Mutating an antibody Fv against human RSPRY1

The starting design was an antibody Fv that could not be placed reliably anywhere on its target, a portion of human RING finger and SPRY domain-containing protein 1 (RSPRY1). Every structure here, and every gain, loss or tie, was computed rather than measured.

Target sequence: LFLKEGRQLTYEKVNLSSIRAMLNSNDVSEYLKISPHGLEARCDASSFESVRCTFCVDAGVWYYEVTVVTSGVMQIGWATRDSKFLNHEGYGIGDDEYSCAYDGCRQLIWYNARSKPHIHPCWKEGDTVGFLLDLNEKQMIFFLNGNQLPPEKQVFSSTVSGFFAAASFMSYQQCEFNFGAKPF

Starting design: VH: QVQLQESGPGLVKPSQTLSLTCSFSGFSLSTEGVGVGWIRQPSGKGLEWLAHIDWDDQKSYNPSLKSRLTISKDTSKNQVSLKITSVTAADTAVYFCARSPYWGYYFDSWGQGTLVTVSS VL: DIQMTQSTSSLSASVGDRVTITCRASQSIYSYLSWYQQKPGKAVKLLIYYASTLQSGVPSRFSGSGSGTDYTLTISSLQQEDFATYFCQQGYDDPWTFGQGTKLEIK

Folding the sequences together gives this model.
């Protein structure tokens, strides 16, 4: 994870060599499959399966990307530790007041189990989805292939702790995370 | 057919509170994503966004005026109200209300406007 | 706040002319831009939203383009009824802000 520099965004490089930035196999709902390298997840169950990453950020501006492997329903974004995985109830990331998520299949932004439409086209296999968390300005920004949406701010009214990258997967959905190991 | 109409006092003395009402038909503020905003235009000048309220009672105010503005709605009466406290001559303008459609960031239907003059 | 600047306050043109009106944002607004037409005695009319999408019922001679900070409204063949004041508006971030307007007058 790092911030972009220049007239777009100011960034700070953080040495993550001692912290393996990946999906957390110890912070995952029961039926989600995580790849051996920790950067890819797939759901093969009928429930809505969720995961958080291994690192929590509570200051600064952070950015990660996801490559869409399957174009179905996934809810990908940011969640605090207080967000609960209610996988058998159909609740995922963005379905409580402690998380906010981008859904590129149904063209929705999710917060507190409420959705609003966004204007990005439906995501396709191979698309790059970006996730920016600005803890200085208290906003989240979502990107599809470099095109950004208006900032999302409501999740910060309910949160007092740091955020993790997080995602929820409907049956047979899969994506690959890039926390900065590959260039953006 | 979507229609909005502003009503207000026409003339207000300095330091008083200006109260405006937007009455509308052809839509409801019970509809998800729909909102109503207030915009004003001083004579010969541009448009200034003042406030917005949506179906879920989320309110937004122009920060430069926020301490003086109050927006509210009465969904059952199809009305939205705006109050501006402590008015001065700078508040003399035509006041418009307008609909923001389903989660829109723009105004697709406007009222005709009502002139409010602040004068002693 | 995001400042919207329309560098031309008044523009003279003749019926049949191609007219271009510009609008600049103080930062990128990612096509969250709309255009409005205002005539005396008439309600303000939405023409274009999301930079280039034509509102239902608006004549096809109106078009919008642009990205980032720079946006344009084009009238391909000016008609008598198009003489009006045109405003841009950004809806990317609160507060939503308008340009100061460009008045299109008969030459």
């Amino acid at each position: 994870l790092f911030l972009k520099e220049g007239r777009q965004l100011t960034y700070e490089k953080v040495n993550l060599s001692s912290i393996r930035a990946m999906l957390n196999s110890n912070d995952v709902s029961e039926y989600l499959k995580i790849s051996p390298h920790g950067l890819e997840a797939r759901c093969d169950a009928s429930s809505f399966e969720s995961v958080r990453c291994t690192f929590c950020v509570d200051a600064g501006v952070w950015y990660y990307e996801v490559t869409v492997v399957t174009s179905g329903v996934m809810q990908i974004g940011w969640a605090t530790r207080d967000s609960k995985f209610l996988n058998h109830e159909g609740y995922g990331i963005g379905d409580d007041e402690y998380s906010c998520a981008y859904d590129g299949c149904r063209q929705l932004i999710w917060y507190n189990a409420r959705s609003k439409p966004h204007i990005h086209p439906c995501w396709k296999e191979g698309d790059t989805v970006g996730f920016l968390l600005d803890l200085n300005e208290k906003q989240m920004i979502f990107f599809l292939n470099g095109n950004q949406l208006p900032p999302e701010k409501q999740v910060f009214s309910s949160t007092v702790s740091g955020f993790f990258a997080a995602a929820s997967f409907m049956s047979y959905q899969q994506c690959e995370f890039n926390f900065g190991a590959k260039p953006f | 057919q979507v229609q909005l109409q502003e009503s207000g006092p026409g003339l207000v003395k300095p330091s008083q509170t200006l109260s405006l009402t937007c009455s509308f038909s052809g839509f409801s503020l019970s509809t998800e994503g729909v909102g109503v905003g207030w915009i004003r235009q001083p004579s010969g000048k541009g448009l200034e966004w003042l406030a917005h309220i949506d179906w879920d009672d989320q309110k937004s105010y122009n920060p430069s005026l926020k301490s003086r503005l109050t927006i509210s709605k009465d969904t059952s009466k199809n009305q939205v109200s705006l109050k501006i406290t402590s008015v001065t001559a700078a508040d003399t303008a035509v006041y418009f209300c307008a609909r923001s459609p389903y989660w829109g960031y723009y105004f697709d239907s406007w009222g005709q406007g009502t002139l409010v003059t602040v004068s002693s | 706040d995001i400042q919207m600047t329309q560098s031309t306050s008044s523009l003279s043109a003749s019926v049949g002319d191609r007219v271009t009106i510009t609008c600049r944002a103080s930062q990128s607004i990612y096509s969250y831009l709309s255009w409005y037409q205002q005539k005396p005695g008439k309600a303000v009319k939405l023409l274009i939203y999301y930079a280039s999408t034509l509102q239902s019922g608006v004549p096809s001679r109106f078009s919008g383009s642009g990205s980032g900070t720079d946006y344009t409204l084009t009238i391909s063949s000016l008609q008598q009824e198009d003489f009006a004041t045109y405003f841009c508006q950004q809806g990317y971030d609160d507060p939503w802000t308008f340009g100061q307007g460009t008045k299109l007058e008969i030459k």

The prefixes H: and L: mark the binder's heavy and light chains, and residues without a prefix belong to the target. Numbering runs sequentially along each chain. Each candidate was made from, and compared with, the best design so far, called the baseline.

1. The first candidate had methionine in place of L:Tyr32 and leucine in place of L:Tyr50. The predicted binding outcome, against the starting design, was a wash. Aromatic rings in CDR-L1 and CDR-L2 became flexible hydrophobic side chains, but the Fv had no dependable position before or after, so no contacts could be assigned. The starting design remained the baseline.

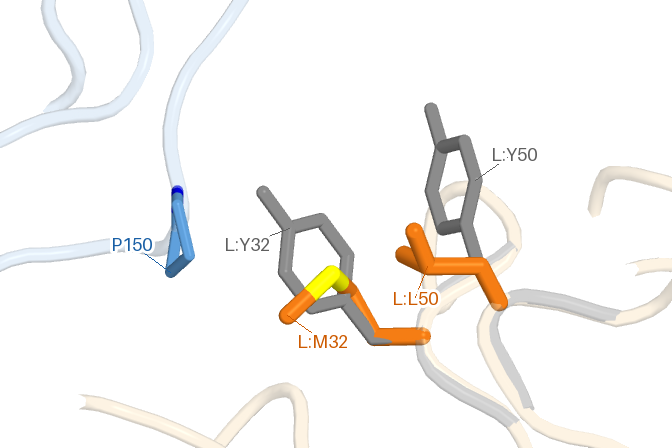
Methionine in place of L:Tyr32 and leucine in place of L:Tyr50 near Pro150, with the old binder laid onto the new pose, old side chains gray, new ones orange and the target blue. These views use one predicted model apiece and draw its polar contacts as dashes; some don't hold up in repeat predictions, and the text doesn't count them.

2. This candidate had tyrosine in place of both H:Gln58 and H:Ser60, and tryptophan in place of L:Tyr50. Modelled affinity stayed at the baseline's poor level. Large aromatics often supply binding surface, but these additions to CDR-H2 and CDR-L2 did not settle the Fv onto a site, and they were dropped.

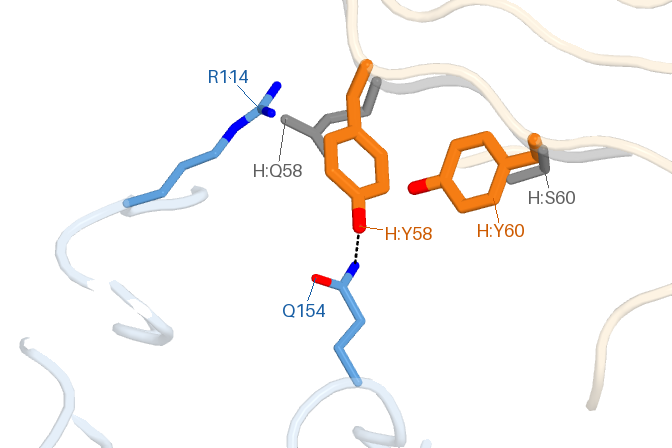
Tyrosines in place of H:Gln58 and H:Ser60 near Arg114 and Gln154, with the old binder superimposed on the new pose.

3. Tyrosine went in place of H:Ser60 and of H:Trp103. My read of the prediction was probably no real difference in affinity. CDR-H2 gained a ring and CDR-H3 exchanged one for a smaller, more polar one, yet the placement stayed uncertain. Neither mutation was kept.

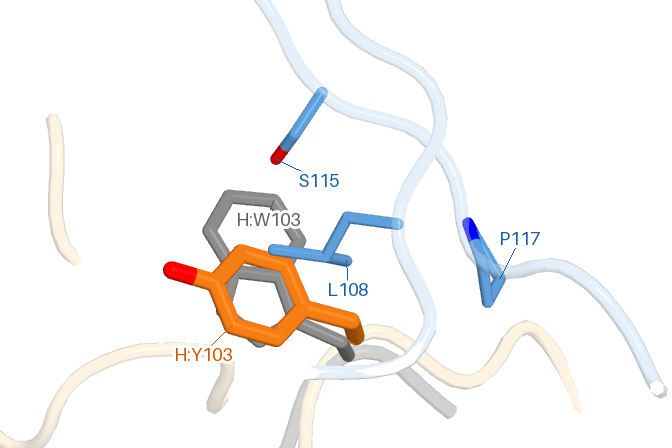
Tyrosine in place of H:Trp103 near Leu108, Ser115 and Pro117, with the old binder laid onto the new pose.

4. For tyrosine in place of H:Gln58 and serine in place of L:Gly91, the computed binding outcome was a tie with the baseline. The pair added an aromatic face to CDR-H2 and a small polar side chain to CDR-L3 without producing a trustworthy interface. The baseline was unchanged.

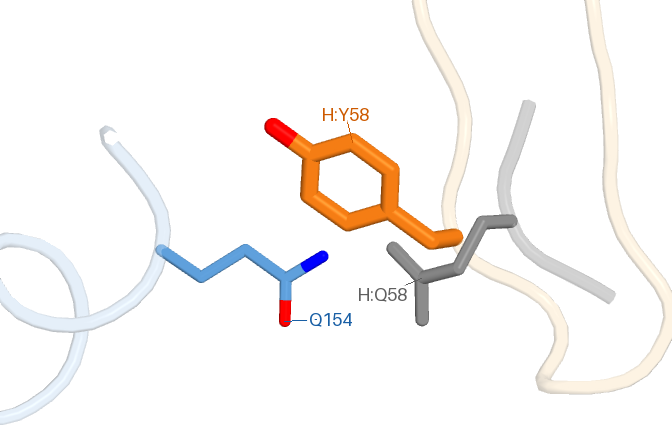
Tyrosine in place of H:Gln58, shown with Gln154.

5. Following tyrosine in place of H:Gly35 and of H:Gln58, with threonine in place of H:Lys59, predicted affinity remained as poor as the baseline's. CDR-H1 gained bulk, while CDR-H2 gained a ring and lost a positive charge. The Fv's position was still too doubtful for contacts to be read, and the candidate was set aside.

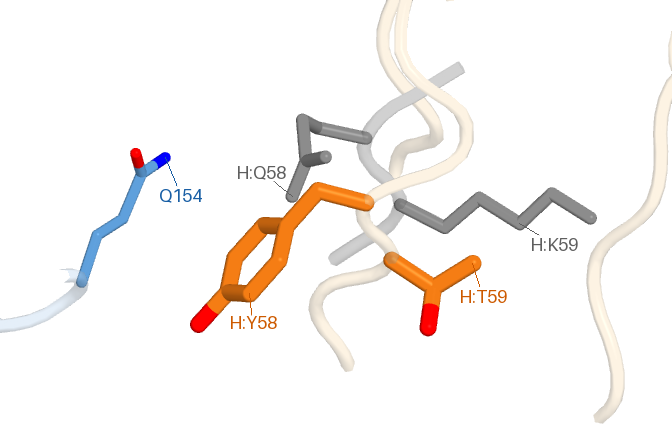
Tyrosine in place of H:Gln58 and threonine in place of H:Lys59, shown with Gln154.

6. This candidate combined threonine in place of H:Lys59, tyrosine in place of H:Ser109, asparagine in place of L:Ser34 and tyrosine in place of L:Trp96. I read the prediction as a gain in affinity. The mutations lay in CDR-H2, CDR-H3, CDR-L1 and CDR-L3, respectively. The placement remained unreliable, so contacts did not explain the result. The last three positions usually lie near the junction of the two variable domains and may have adjusted how the loops were presented, but none could be credited alone. All four entered the baseline.

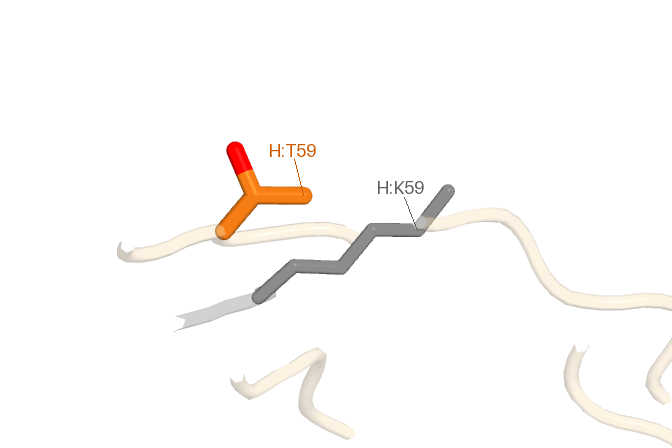
Threonine in place of H:Lys59, with no target residue close enough to draw.

7. Tyrosine in place of H:Gln58 and serine in place of L:Gly91 were tried again on the new baseline. The predicted binding outcome was a large gain. The Fv now took a defined position, with H:Tyr58 resting against Gln154. L:Ser91 made no lasting target contact, though replacing glycine could have stiffened CDR-L3. The same pair had made no difference in candidate 4, so its benefit apparently depended on one or more mutations from candidate 6. Both were carried forward, their separate contributions unknown.

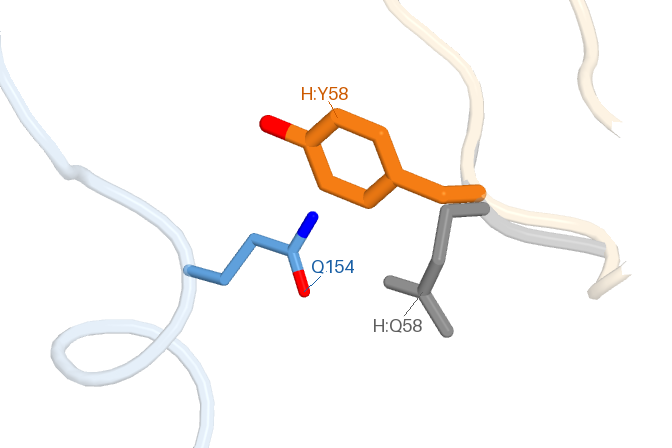
Tyrosine in place of H:Gln58, beside Gln154.

8. With serine in place of L:Tyr30, phenylalanine in place of L:Tyr32 and isoleucine in place of L:Tyr92, modelled affinity was roughly maintained. In CDR-L1, L:Tyr30 had lain against Gln148 and hydrogen-bonded to it, whereas serine only grazed Gln148 and Ile119. L:Phe32 kept the contacts with Ile119 and Pro150 and added Leu149, suggesting that this nonpolar patch needed no hydroxyl. In CDR-L3, L:Tyr92 had hydrogen-bonded to Gln148 and the Leu149 backbone while covering Leu149, Pro150 and Pro151. Isoleucine touched Gln148 and Pro150 without those bonds.

Elsewhere, H:Asp56 lost its contact and salt bridge with Arg114, H:Tyr105 reached Pro150, and H:Tyr102 and L:Gln27 gained hydrogen bonds to the backbones of Pro117 and Lys4, respectively. The gains and losses may have cancelled. The baseline kept its tyrosines.

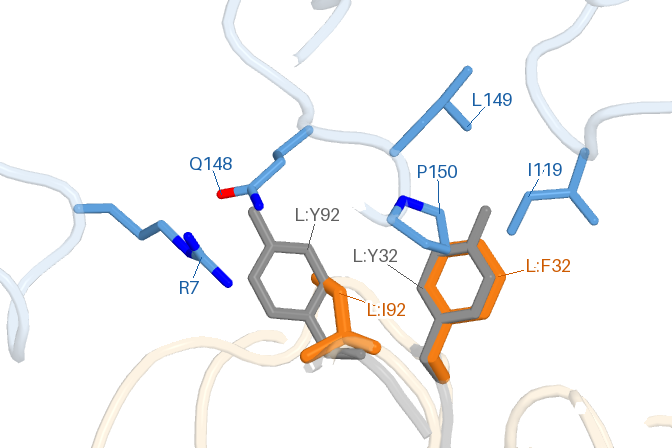
Isoleucine in place of L:Tyr92 and phenylalanine in place of L:Tyr32 near Arg7, Ile119, Gln148, Leu149 and Pro150, with the old binder laid onto the new pose.

9. Tyrosine went in place of H:Gly35, H:His52 and H:Ser60, and serine in place of L:Tyr50. My read of the model was a gain in affinity. H:Ser60 had made no stable contact, but the longer tyrosine hydrogen-bonded to Gln154. H:Tyr58 left Gln154 to hydrogen-bond with Asn112 and lie against Arg114, whose flat charged end suits an aromatic neighbour. H:Asp54 also gained a salt bridge to Arg114. Positions H:35 and H:52 had no steady hold on the target before or after. Removing L:Tyr50 gave up a contact with Ile119, and H:Tyr105 lost its hydrogen bond to Lys116. The richer CDR-H2 network plausibly outweighed these losses, although no mutation was isolated. All four joined the baseline.

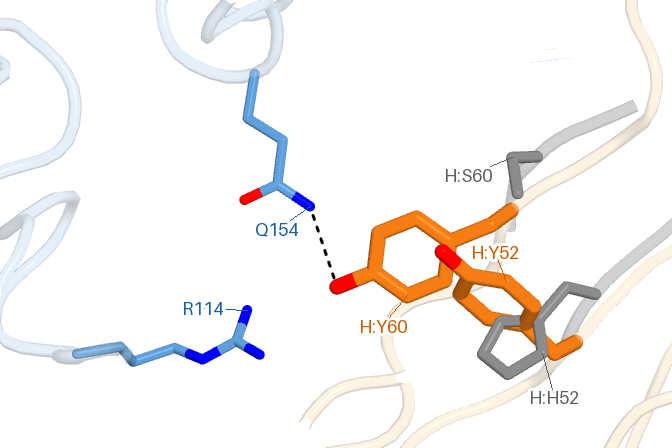
Tyrosines in place of H:Ser60 and H:His52, shown with Arg114 and Gln154.

10. For tryptophan in place of L:Ser50 and arginine in place of L:Leu54, the expected binding outcome against the baseline was a wash. Tryptophan reached Ile119, which serine had not, while neither residue at L:54 engaged the target. L:Tyr32 already lay against Ile119, so further coverage from CDR-L2 may have added little. Neither mutation was kept.

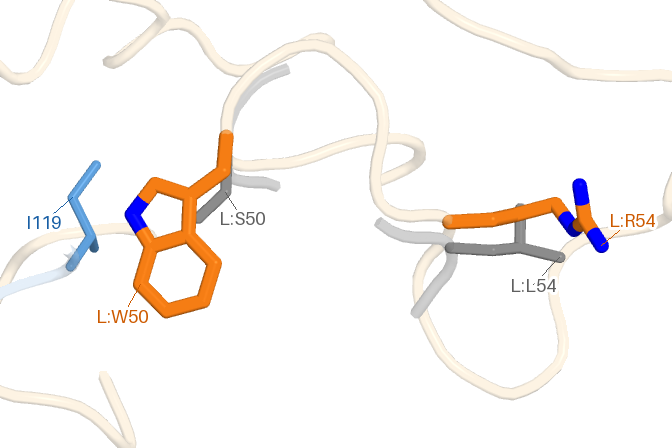
Tryptophan in place of L:Ser50 and arginine in place of L:Leu54, shown with Ile119.

11. Following aspartate in place of H:Tyr58, phenylalanine in place of L:Tyr92 and methionine in place of L:Asp93, predicted affinity decreased sharply. The Fv no longer had a credible position, so only the old contacts could be read. Aspartate lacked the ring and reach with which H:Tyr58 had met Arg114 and Asn112. Phenylalanine lacked the hydroxyl of L:Tyr92, a residue that had hydrogen-bonded to Gln148 and the Leu149 backbone. L:Asp93 had touched Pro151 and formed a salt bridge with Lys153, which neutral methionine could not replace. Candidate 8 had tolerated losing the L:Tyr92 hydrogen bonds, so I suspected the other two mutations, or the weakening of both loops at once. The baseline stood.

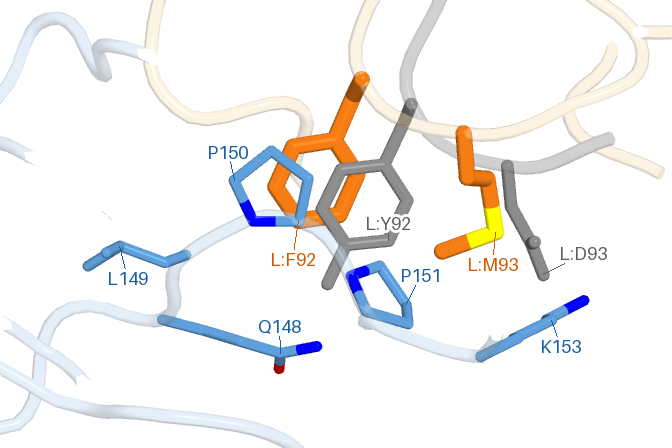
Phenylalanine in place of L:Tyr92 and methionine in place of L:Asp93, shown with Gln148, Leu149, Pro150, Pro151 and Lys153.

12. This candidate had tryptophan in place of L:Ser50 and arginine in place of L:Thr53. The prediction read to me as probably no real difference in affinity. Neither of the old CDR-L2 residues had engaged the target. Tryptophan again leaned on Ile119, arginine brushed it, and L:Tyr30 gained contact and a hydrogen bond with Arg7. These additions were perhaps too peripheral to matter, and the mutations were dropped.

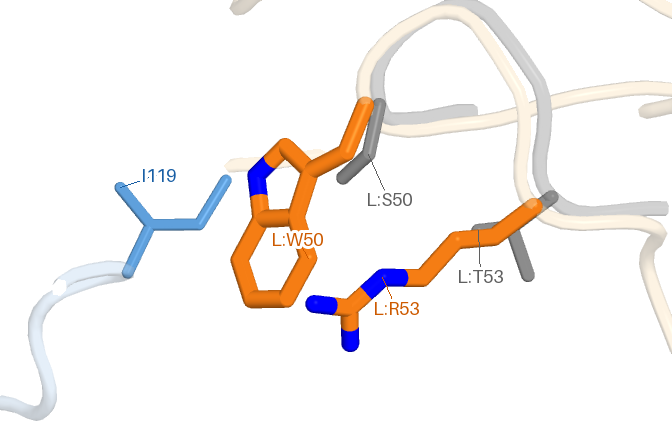
Tryptophan in place of L:Ser50 and arginine in place of L:Thr53, shown with Ile119.

13. With serine in place of H:Tyr109 and threonine in place of L:Ser31, the computed binding outcome was about even with the baseline. Neither residue at H:109 held a target contact, and the reversion suggested that this tyrosine from candidate 6 was dispensable by now. Threonine, a methyl group larger than serine, just reached Ile119 from CDR-L1, while L:Asp93 lost its contact with Pro151. The baseline was retained.

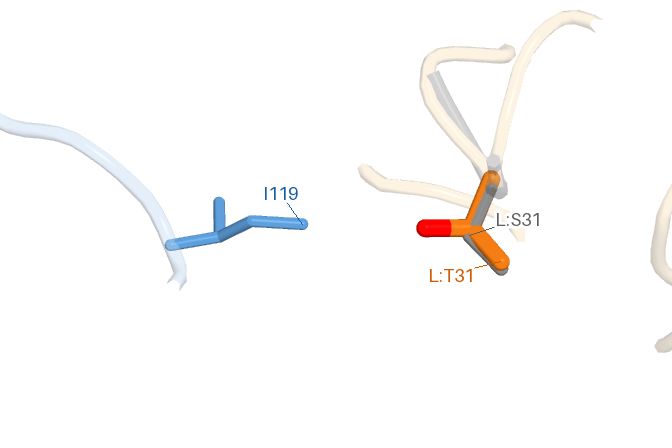
Threonine in place of L:Ser31, shown with Ile119.

14. Following tryptophan in place of H:Tyr106, modelled affinity was essentially maintained. Neither ring made lasting contact with the target from this CDR-H3 position, so the larger one presumably had nothing to add. It was not kept.

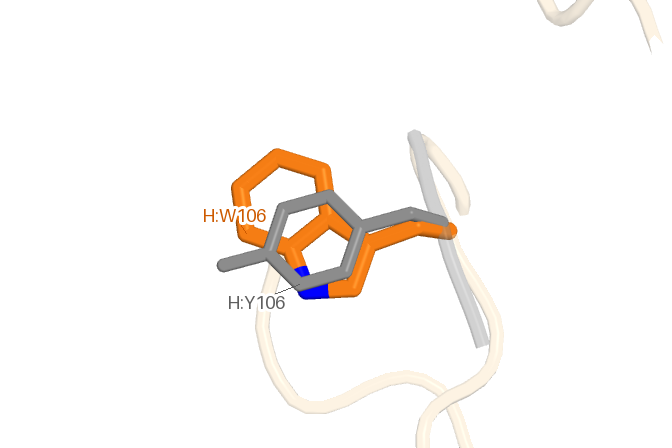
Tryptophan in place of H:Tyr106, with no target residue near enough to draw.

The best design overall was candidate 9, which also carried the mutations of candidates 6 and 7. It was predicted to bind far better than the start, with moderate confidence in its interface.

Final design: VH: QVQLQESGPGLVKPSQTLSLTCSFSGFSLSTEGVYVGWIRQPSGKGLEWLAYIDWDDYTYYNPSLKSRLTISKDTSKNQVSLKITSVTAADTAVYFCARSPYWGYYFDYWGQGTLVTVSS VL: DIQMTQSTSSLSASVGDRVTITCRASQSIYSYLNWYQQKPGKAVKLLIYSASTLQSGVPSRFSGSGSGTDYTLTISSLQQEDFATYFCQQSYDDPYTFGQGTKLEIK

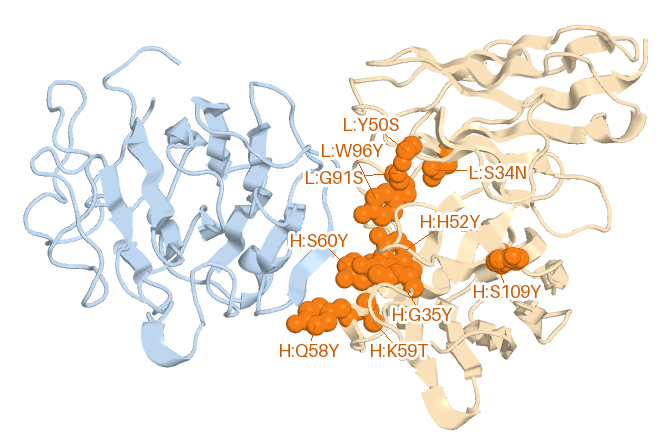
The whole final complex, with the target pale blue, the binder pale orange and the side chains that differ from the start as orange spheres.

The predictions favored acidic side chains opposite the target's basic ones, with aromatics around them. H:Asp54 and H:Asp56 paired with Arg114, and L:Asp93 and L:Asp94 with Lys153. Tyrosines at H:58 and H:60 had the reach to hydrogen-bond with Asn112 and Gln154, and the former also lay against Arg114. H:Tyr102 and H:Trp103 covered Pro117, with the tryptophan also meeting Lys116 and hydrogen-bonding to the Ser115 backbone. The patch formed by Ile119 and Leu149 to Pro151 suited a ring at L:32 and a bulky side chain at L:92. Tyrosines at L:30 and L:92 added hydrogen bonds to Gln148, though these seemed replaceable.

The models gave no reward for the extra bulk tried in CDR-L2 or at H:106, nor for adding aromatics to the starting design before the mutations of candidate 6 were present. They argued most strongly against removing the H:Tyr58 ring, the L:Tyr92 hydroxyl and the L:Asp93 charge together.